Antibody substitutions against a bacterial ABM domain-containing protein

A glutamine on a helix of this bacterial ABM domain-containing protein reaches between the two chains of the starting antibody Fv, meeting a heavy-chain leucine and a light-chain arginine and tyrosine. All structures and binding effects here are inferred by computation, not observed.

Target: MANITVLVSYRSLPDQIDLAKRDLTSLIATVQAIEADCGGITLLQDANDPTRFTLFENWPSQAVFLGPHMQQPHIQAFIQKAGAFLAGPPDISFWHPASRP

Starting design: VH: QVQLVQSGAEVKKPGASVKVSCKASGYTFLWYGVNWVRQAPGQGLEWMGEILLYNGSTYYDEKFQGRVTMTRDTSISTAYMELSRLRSDDTAVYYCARLGQDDGKIAFYWGQGTTVTVSS VL: DIQMTQSPSFLSASVGDRVTITCRASQSIKSYLAWYQQKPEKAPKRLIYKASTLDSGVPSRFSGSGSGTEFTLTISSLQPEDFATYYCQQELSNPKTFGQGTKLEIK

In silico complex, binder last:
């Protein structure tokens, strides 16, 4: 069964870059500790715009990411507090490896 | 409160098309899919497809391929499902369903259903 | 596509009984299974997602278990409002297929 790569991109509020980085890092650690089906998450910060963050994530399927994963209590807790340091909703996109189908 | 309100009942002739709307009120997640599910009289639930609100991507069950079109208008928080070349066995209640957030809690919401009757 | 088979298709029980409904997937869906309750003339209501997590507001007499291909929904002490049709749905991959349903009626 093919896995899916998910790119999740956020912009922090201009004065909250450190808080955004800290809380995204904490979220990632929690997801990887609790959700056994997570295939790994890498946090990236834009080299030219420190307010931009991208999470490179691996999940079993798009359906799992958009459904059960998004309903997890730790995800809900993050969403509730995110407005304090993130400027808006993320961009989310779904990818398969193009060189290895 | 998150609510999904669907358009009203429709009576159609074989060969026609029907377009059902599903309007969300309250906070909704633009990243999630809107699922369409139908239920023929006395039958079980049948998953038809999904549209992702953030980019309009669709996923249809193959039994509806070529006859179903799902669209959305994010400016009015509304998803649409259109079924063409209707047959009598398309008579069913059509539901939309999706995740929504109310008072910080994420839950799965269903529309009230839209009855589509296809008769000659 | 992943086929979902429920058993039994029909179940007759009394208020206070313990009831178990089984759902089997044609291939592993890990824990990505939801349970729904539907009463006549109403939209379905999700009870459980990810095999065992109760949705908000669902009474604790409902529980779910299983992983892989075999799943159960249990109602520990049936109440009058629990007489309904119950559906499982796999959420691992599209199409997100439903089981055929289990009608639970009063004995």
């Amino acid at each position: 069964m093919a896995n899916i790569t998910v790119l999740v991109s956020y912009r922090s509020l201009p004065d909250q870059i450190d808080l955004a980085k800290r809380d995204l890092t904490s979220l990632i650690a929690t997801v990887q500790a609790i959700e056994a089906d997570c295939g790994g998450i890498t946090l990236l910060q834009d080299a030219n715009d420190p307010t931009r963050f991208t999470l490179f994530e691996n999940w079993p399927s798009q359906a799992v990411f958009l459904g059960p994963h998004m309903q997890q209590p730790h995800i809900q807790a993050f969403i509730q507090k995110a407005g304090a340091f993130l400027a808006g909703p993320p961009d989310i996109s779904f990818w398969h490896p193009a060189s290895r189908p | 409160q998150v609510q999904l309100v669907q358009s009203g009942a429709e009576v159609k002739k074989p060969g026609a098309s029907v377009k059902v709307s599903c309007k969300a009120s309250g906070y909704t997640f633009l990243w999630y899919g809107v699922n369409w599910v139908r239920q023929a009289p006395g039958q079980g639930l049948e998953w038809m497809g999904e549209i992702l609100l953030y980019n309009g991507s669709t996923y249809y069950d193959e039994k509806f391929q070529g006859r179903v079109t799902m669209t959305r208008d994010t400016s009015i928080s509304t998803a649409y499902m259109e079924l063409s070349r209707l047959r009598s066995d398309d008579t069913a209640v059509y539901y939309c369903a999706r995740l929504g957030q109310d008072d910080g809690k994420i839950a799965f919401y269903w529309g009230q259903g839209t009855t589509v009757t296809v008769s000659s | 596509d992943i086929q979902m088979t429920q058993s039994p298709s029909f179940l007759s029980a009394s208020v206070g009984d313990r009831v178990t409904i089984t759902c089997r997937a044609s291939q592993s869906i890990k824990s990505y299974l939801a349970w729904y309750q539907q009463k006549p003339e109403k939209a379905p209501k999700r009870l459980i997602y990810k095999a065992s997590t109760l949705d908000s507001g669902v009474p604790s007499r409902f529980s779910g278990s299983g992983s892989g291909t075999e799943f159960t929904l249990t109602i520990s002490s049936l109440q009058p409002e629990d007489f309904a049709t119950y559906y499982c749905q796999q959420e691992l991959s599209n199409p997100k297929t439903f089981g055929q349903g289990t009608k639970l009626e009063i004995k």

That glutamine is target Q71. Numbering runs sequentially along each chain, and each candidate is compared with the working design, the best so far.

1. Light-chain L92S replaces a CDR-L3 leucine whose backbone hydrogen-bonds to target S61. With serine in place, the antibody is predicted to bind far worse, and leucine stays. The complex cannot be modelled reliably, so there are no new contacts to read. Serine has the same backbone groups, which suggests that the leucine side chain matters, perhaps in seating the loop.

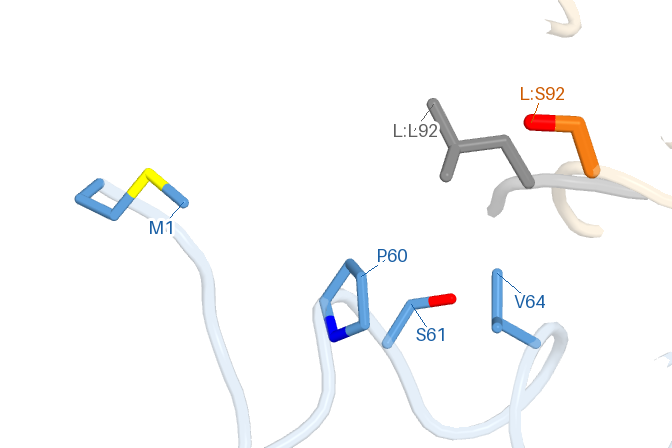
Light-chain L92S near target M1, P60, S61 and V64, with the old side chain gray, the new one orange and target residues blue. The close-ups each come from a single predicted structure, whose polar contacts are dashed; the text counts only contacts that most of the models share.

2. Light-chain K96R changes a CDR-L3 lysine resting against target A63. Checked in silico, it looks like an upgrade and enters the working design. Arginine keeps the A63 contact, while heavy-chain L30 gains target P89 and heavy-chain W31 trades target I92 for Y10 and I79. The broader guanidinium group may adjust how the whole Fv sits while preserving the charge.

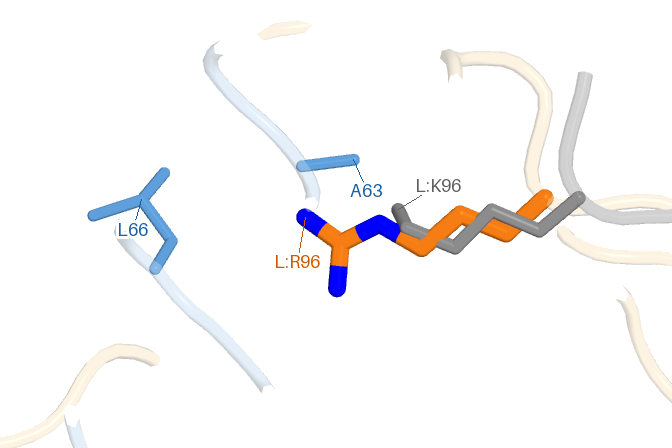
Light-chain K96R beside target A63 and L66.

3. Light-chain E91Q neutralizes a CDR-L3 glutamate lying against target P68. Under this variant, interaction is predicted to be disfavoured, so glutamate remains. Glutamine still meets P68, leaving the loss unexplained by contacts. Possibly the negative charge helps organize nearby basic side chains of the antibody.

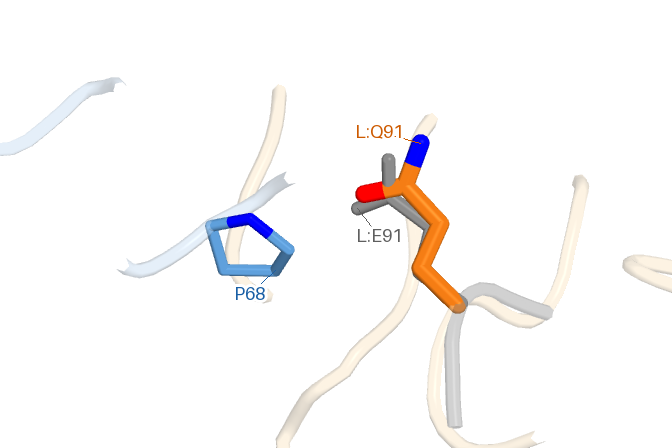
Light-chain E91Q beside target P68.

4. Heavy-chain W31F shrinks a CDR-H1 tryptophan that spans target Y10, I79, A82, P89 and P90. With phenylalanine in place, computed binding is worse, and the candidate is set aside. The new ring keeps P90 but otherwise moves to target M70 and I92. Heavy-chain L30 and Y32 lose target P89 and Q76 respectively, although the heavy-chain I106 backbone gains a hydrogen bond to Q76. A single ring probably cannot cover the surface that the indole does.

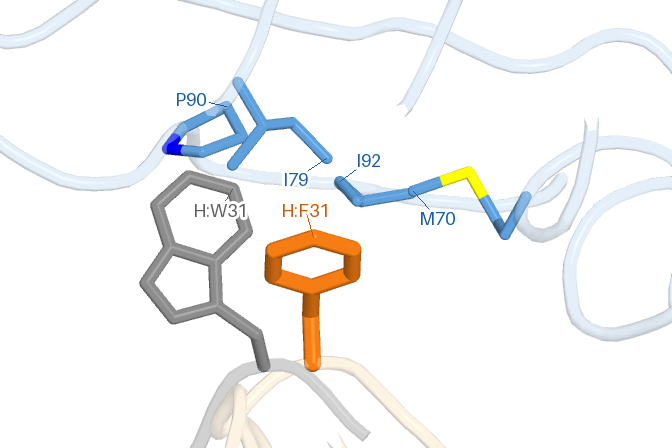
Heavy-chain W31F near target M70, I79, P90 and I92, with the old binder laid onto the new pose.

5. Heavy-chain L30I alters the neighbouring leucine, which touches target P89. In silico this looks like a downgrade, and leucine is retained. Isoleucine finds no lasting contact, and heavy-chain W31, Y32 and Y54 lose their packing against target A82, Q76 and P90 respectively. Branching nearer the backbone may disturb the loop and its neighbours.

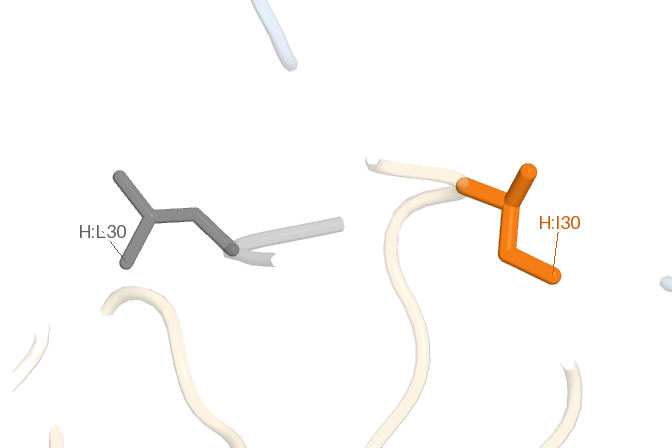
Heavy-chain L30I, with the old binder laid onto the new pose and no target residue close enough to draw.

6. Heavy-chain F29S removes a CDR-H1 phenylalanine that initially met target I79 but has no persistent contact in the working design. The prediction favours interaction under this variant, and it is carried forward. Serine only grazes I79, but heavy-chain W31 gains target F78 and heavy-chain N55 hydrogen-bonds to the target I92 backbone. Heavy-chain L30 and Y54 give up target P89 and D91 respectively. Removing bulk probably lets the surrounding loops settle more comfortably.

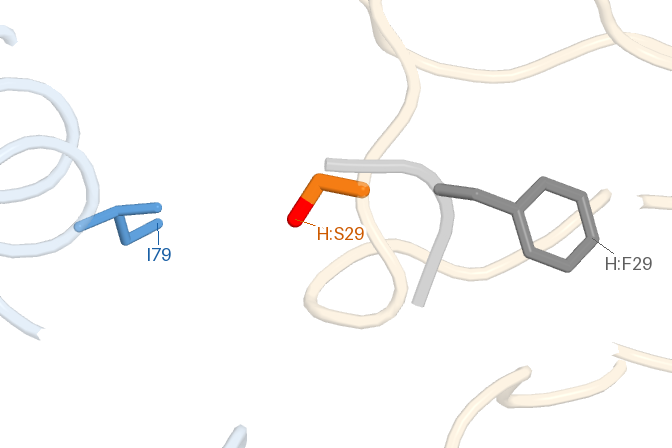
Heavy-chain F29S beside target I79.

7. Heavy-chain W31Y replaces the tryptophan now touching target Y10, F78, I79, A82, P89 and P90. With tyrosine there, the antibody is expected to bind far worse, so tryptophan stays. Tyrosine holds only I79, P89 and P90. Heavy-chain N55 loses its hydrogen bonds to target D91 and I92, while heavy-chain Y54 shifts from target P90 to I92. As with phenylalanine, the ring seems too small, and its hydroxyl may be awkward on this largely nonpolar patch.

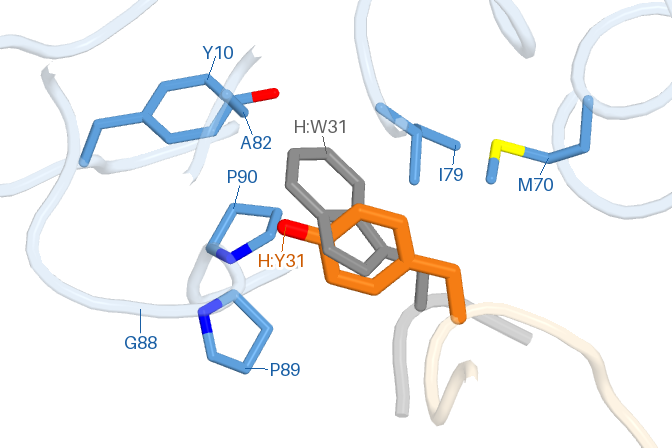
Heavy-chain W31Y among target Y10, M70, I79, A82, G88, P89 and P90.

8. Heavy-chain Y54S trims a CDR-H2 tyrosine lying across target P89 and P90. Checked computationally, it looks like an improvement and joins the working design. Serine keeps P89 and hydrogen-bonds to the P90 backbone, while heavy-chain W31 adds target L86. The short side chain apparently places its hydroxyl at the right distance from the proline carbonyl.

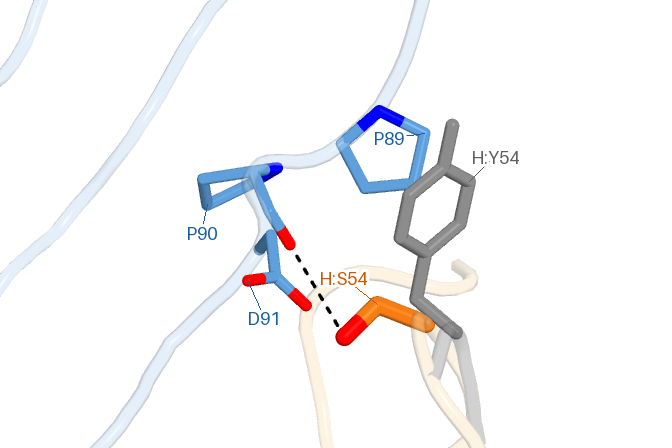
Heavy-chain Y54S beside target P89, P90 and D91.

9. Heavy-chain L52F enlarges a CDR-H2 leucine that sits against target L66. Under this variant, modelled interaction is strongly disfavoured, and leucine is kept. Phenylalanine reaches target I92 as well as L66, but heavy-chain W31 loses target L86 and heavy-chain Y59 loses its packing with target Q62 and L66. The ring may act as a wedge, gaining contact at its neighbours' expense.

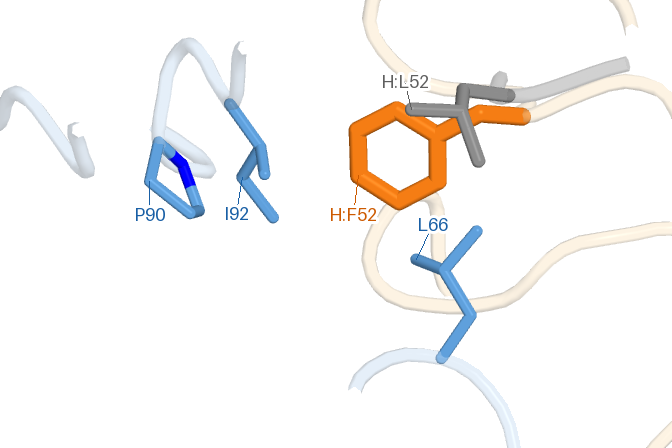
Heavy-chain L52F near target L66, P90 and I92.

10. Light-chain L92P changes the leucine that now touches target M1 besides making its backbone hydrogen bond to target S61. With proline in place, predicted binding is far worse, and the substitution is dropped. The hydrogen bond survives, but the M1 contact goes. Taken with the serine result, this suggests a need for leucine's nonpolar reach, though proline may also strain the loop.

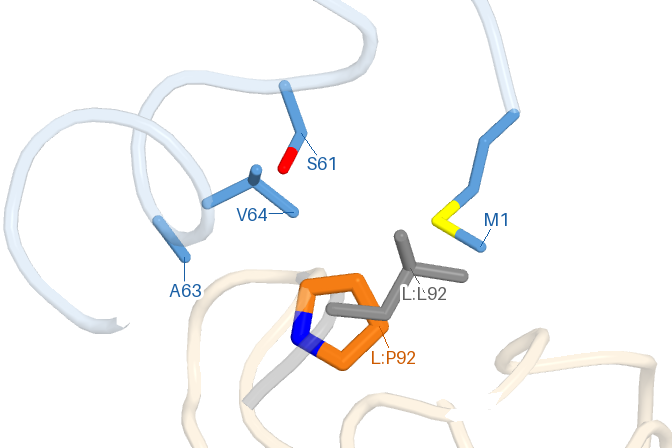
Light-chain L92P near target M1, S61, A63 and V64.

11. Heavy-chain G104E puts an acidic side chain where a CDR-H3 glycine just brushes target Q80. In silico it looks like a wash, so glycine remains. Glutamate makes no sustained contact and probably faces solvent, where its charge contributes little.

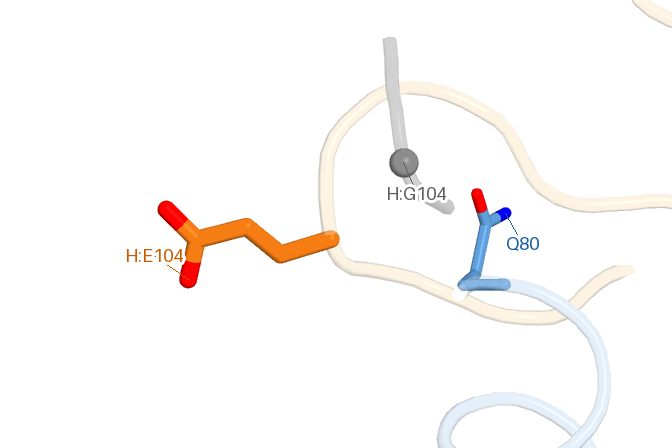
Heavy-chain G104E near target Q80.

12. Heavy-chain I106T puts a smaller, polar residue in place of a CDR-H3 isoleucine resting on target Q76. Interaction is predicted to be essentially unaffected, and the working design stands. Threonine touches target Q71 and Q76, and heavy-chain Y32 and Q101 gain packing against Q76. These additions may merely offset the lost nonpolar surface.

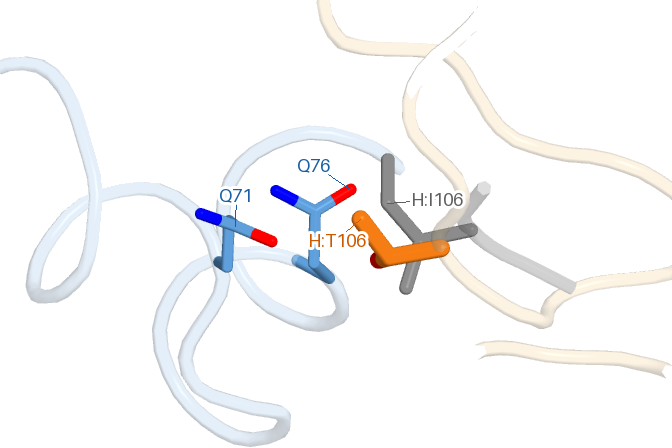
Heavy-chain I106T beside target Q71 and Q76.

13. Heavy-chain I106V shortens the same isoleucine against target Q76. With valine in place, the antibody is expected to bind about as well, and isoleucine stays. Valine preserves the contact, and heavy-chain Y32 again gains packing against Q76. Isoleucine's extra carbon seems dispensable beside this flexible, polar residue.

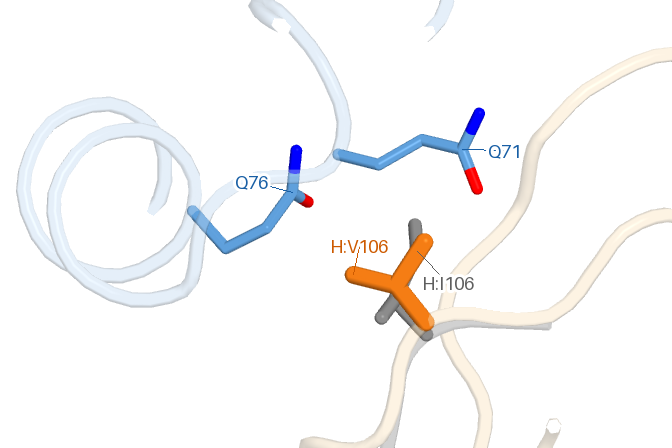
Heavy-chain I106V beside target Q71 and Q76.

14. Light-chain S28I replaces a CDR-L1 serine that has no regular partner on the target. The in silico check shows little difference, so serine is retained. Isoleucine finds no partner either, presumably because the position lies outside the interface.

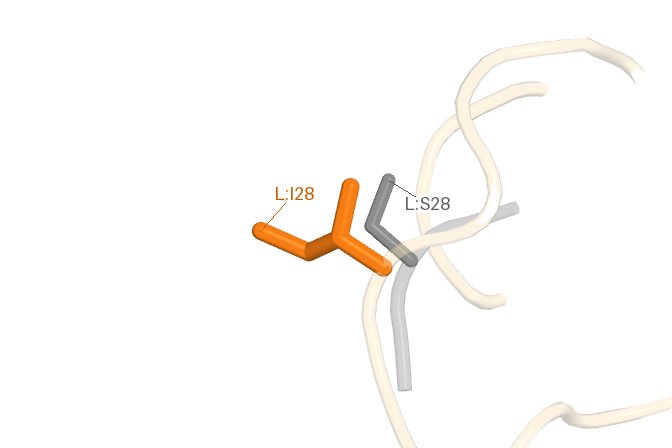
Light-chain S28I, with no target residue close enough to draw.

15. Heavy-chain L52V shortens the leucine against target L66. Under this variant, interaction is computed to be disfavoured, and leucine stays. Valine still touches L66, so the contacts alone do not explain the loss. Considered alongside phenylalanine, it suggests a narrow size preference, with valine fitting too loosely.

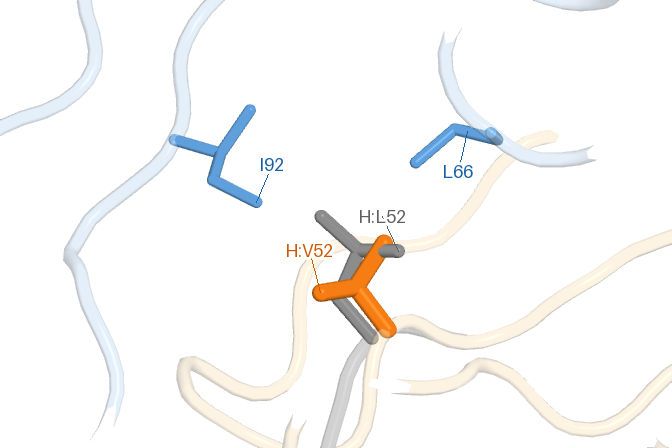
Heavy-chain L52V near target L66 and I92.

The best design overall carries heavy-chain F29S/Y54S and light-chain K96R. It is predicted to bind far better than the start, and its interface is modelled with confidence.

Final design: VH: QVQLVQSGAEVKKPGASVKVSCKASGYTSLWYGVNWVRQAPGQGLEWMGEILLSNGSTYYDEKFQGRVTMTRDTSISTAYMELSRLRSDDTAVYYCARLGQDDGKIAFYWGQGTTVTVSS VL: DIQMTQSPSFLSASVGDRVTITCRASQSIKSYLAWYQQKPEKAPKRLIYKASTLDSGVPSRFSGSGSGTEFTLTISSLQPEDFATYYCQQELSNPRTFGQGTKLEIK

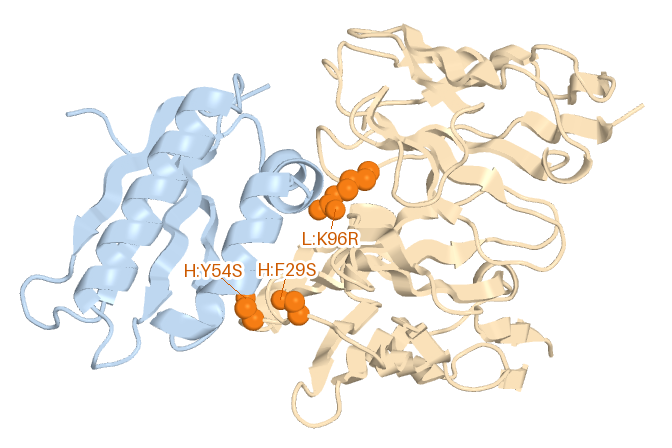
The whole final complex, with the target pale blue, the binder pale orange and side chains that differ from the start as orange spheres.

The predictions favour a binder built around heavy-chain W31, whose indole spans target Y10, F78, I79, A82, L86, P89 and P90. Nearby they prefer small residues: heavy-chain S29, which seems to leave room, and S54, which joins N55 in hydrogen-bonding to the target's P90–I92 stretch. Target L66 is best matched by heavy-chain L52. On the light chain, they favour leucine at 92 against target M1 and S61, glutamate at 91 by target P68, and arginine at 96 by target A63. Heavy-chain L99 and light-chain R46 and Y49 surround target Q71, though no candidate tests them.

Heavy-chain 104 and 106 and light-chain 28 tolerate the substitutions tried. The predictions argue against smaller aromatics at heavy-chain 31, bulky rings at heavy-chain 29, 52 and 54, branching near the backbone at heavy-chain 30 and 52, a neutral amide at light-chain 91, and serine or proline at light-chain 92.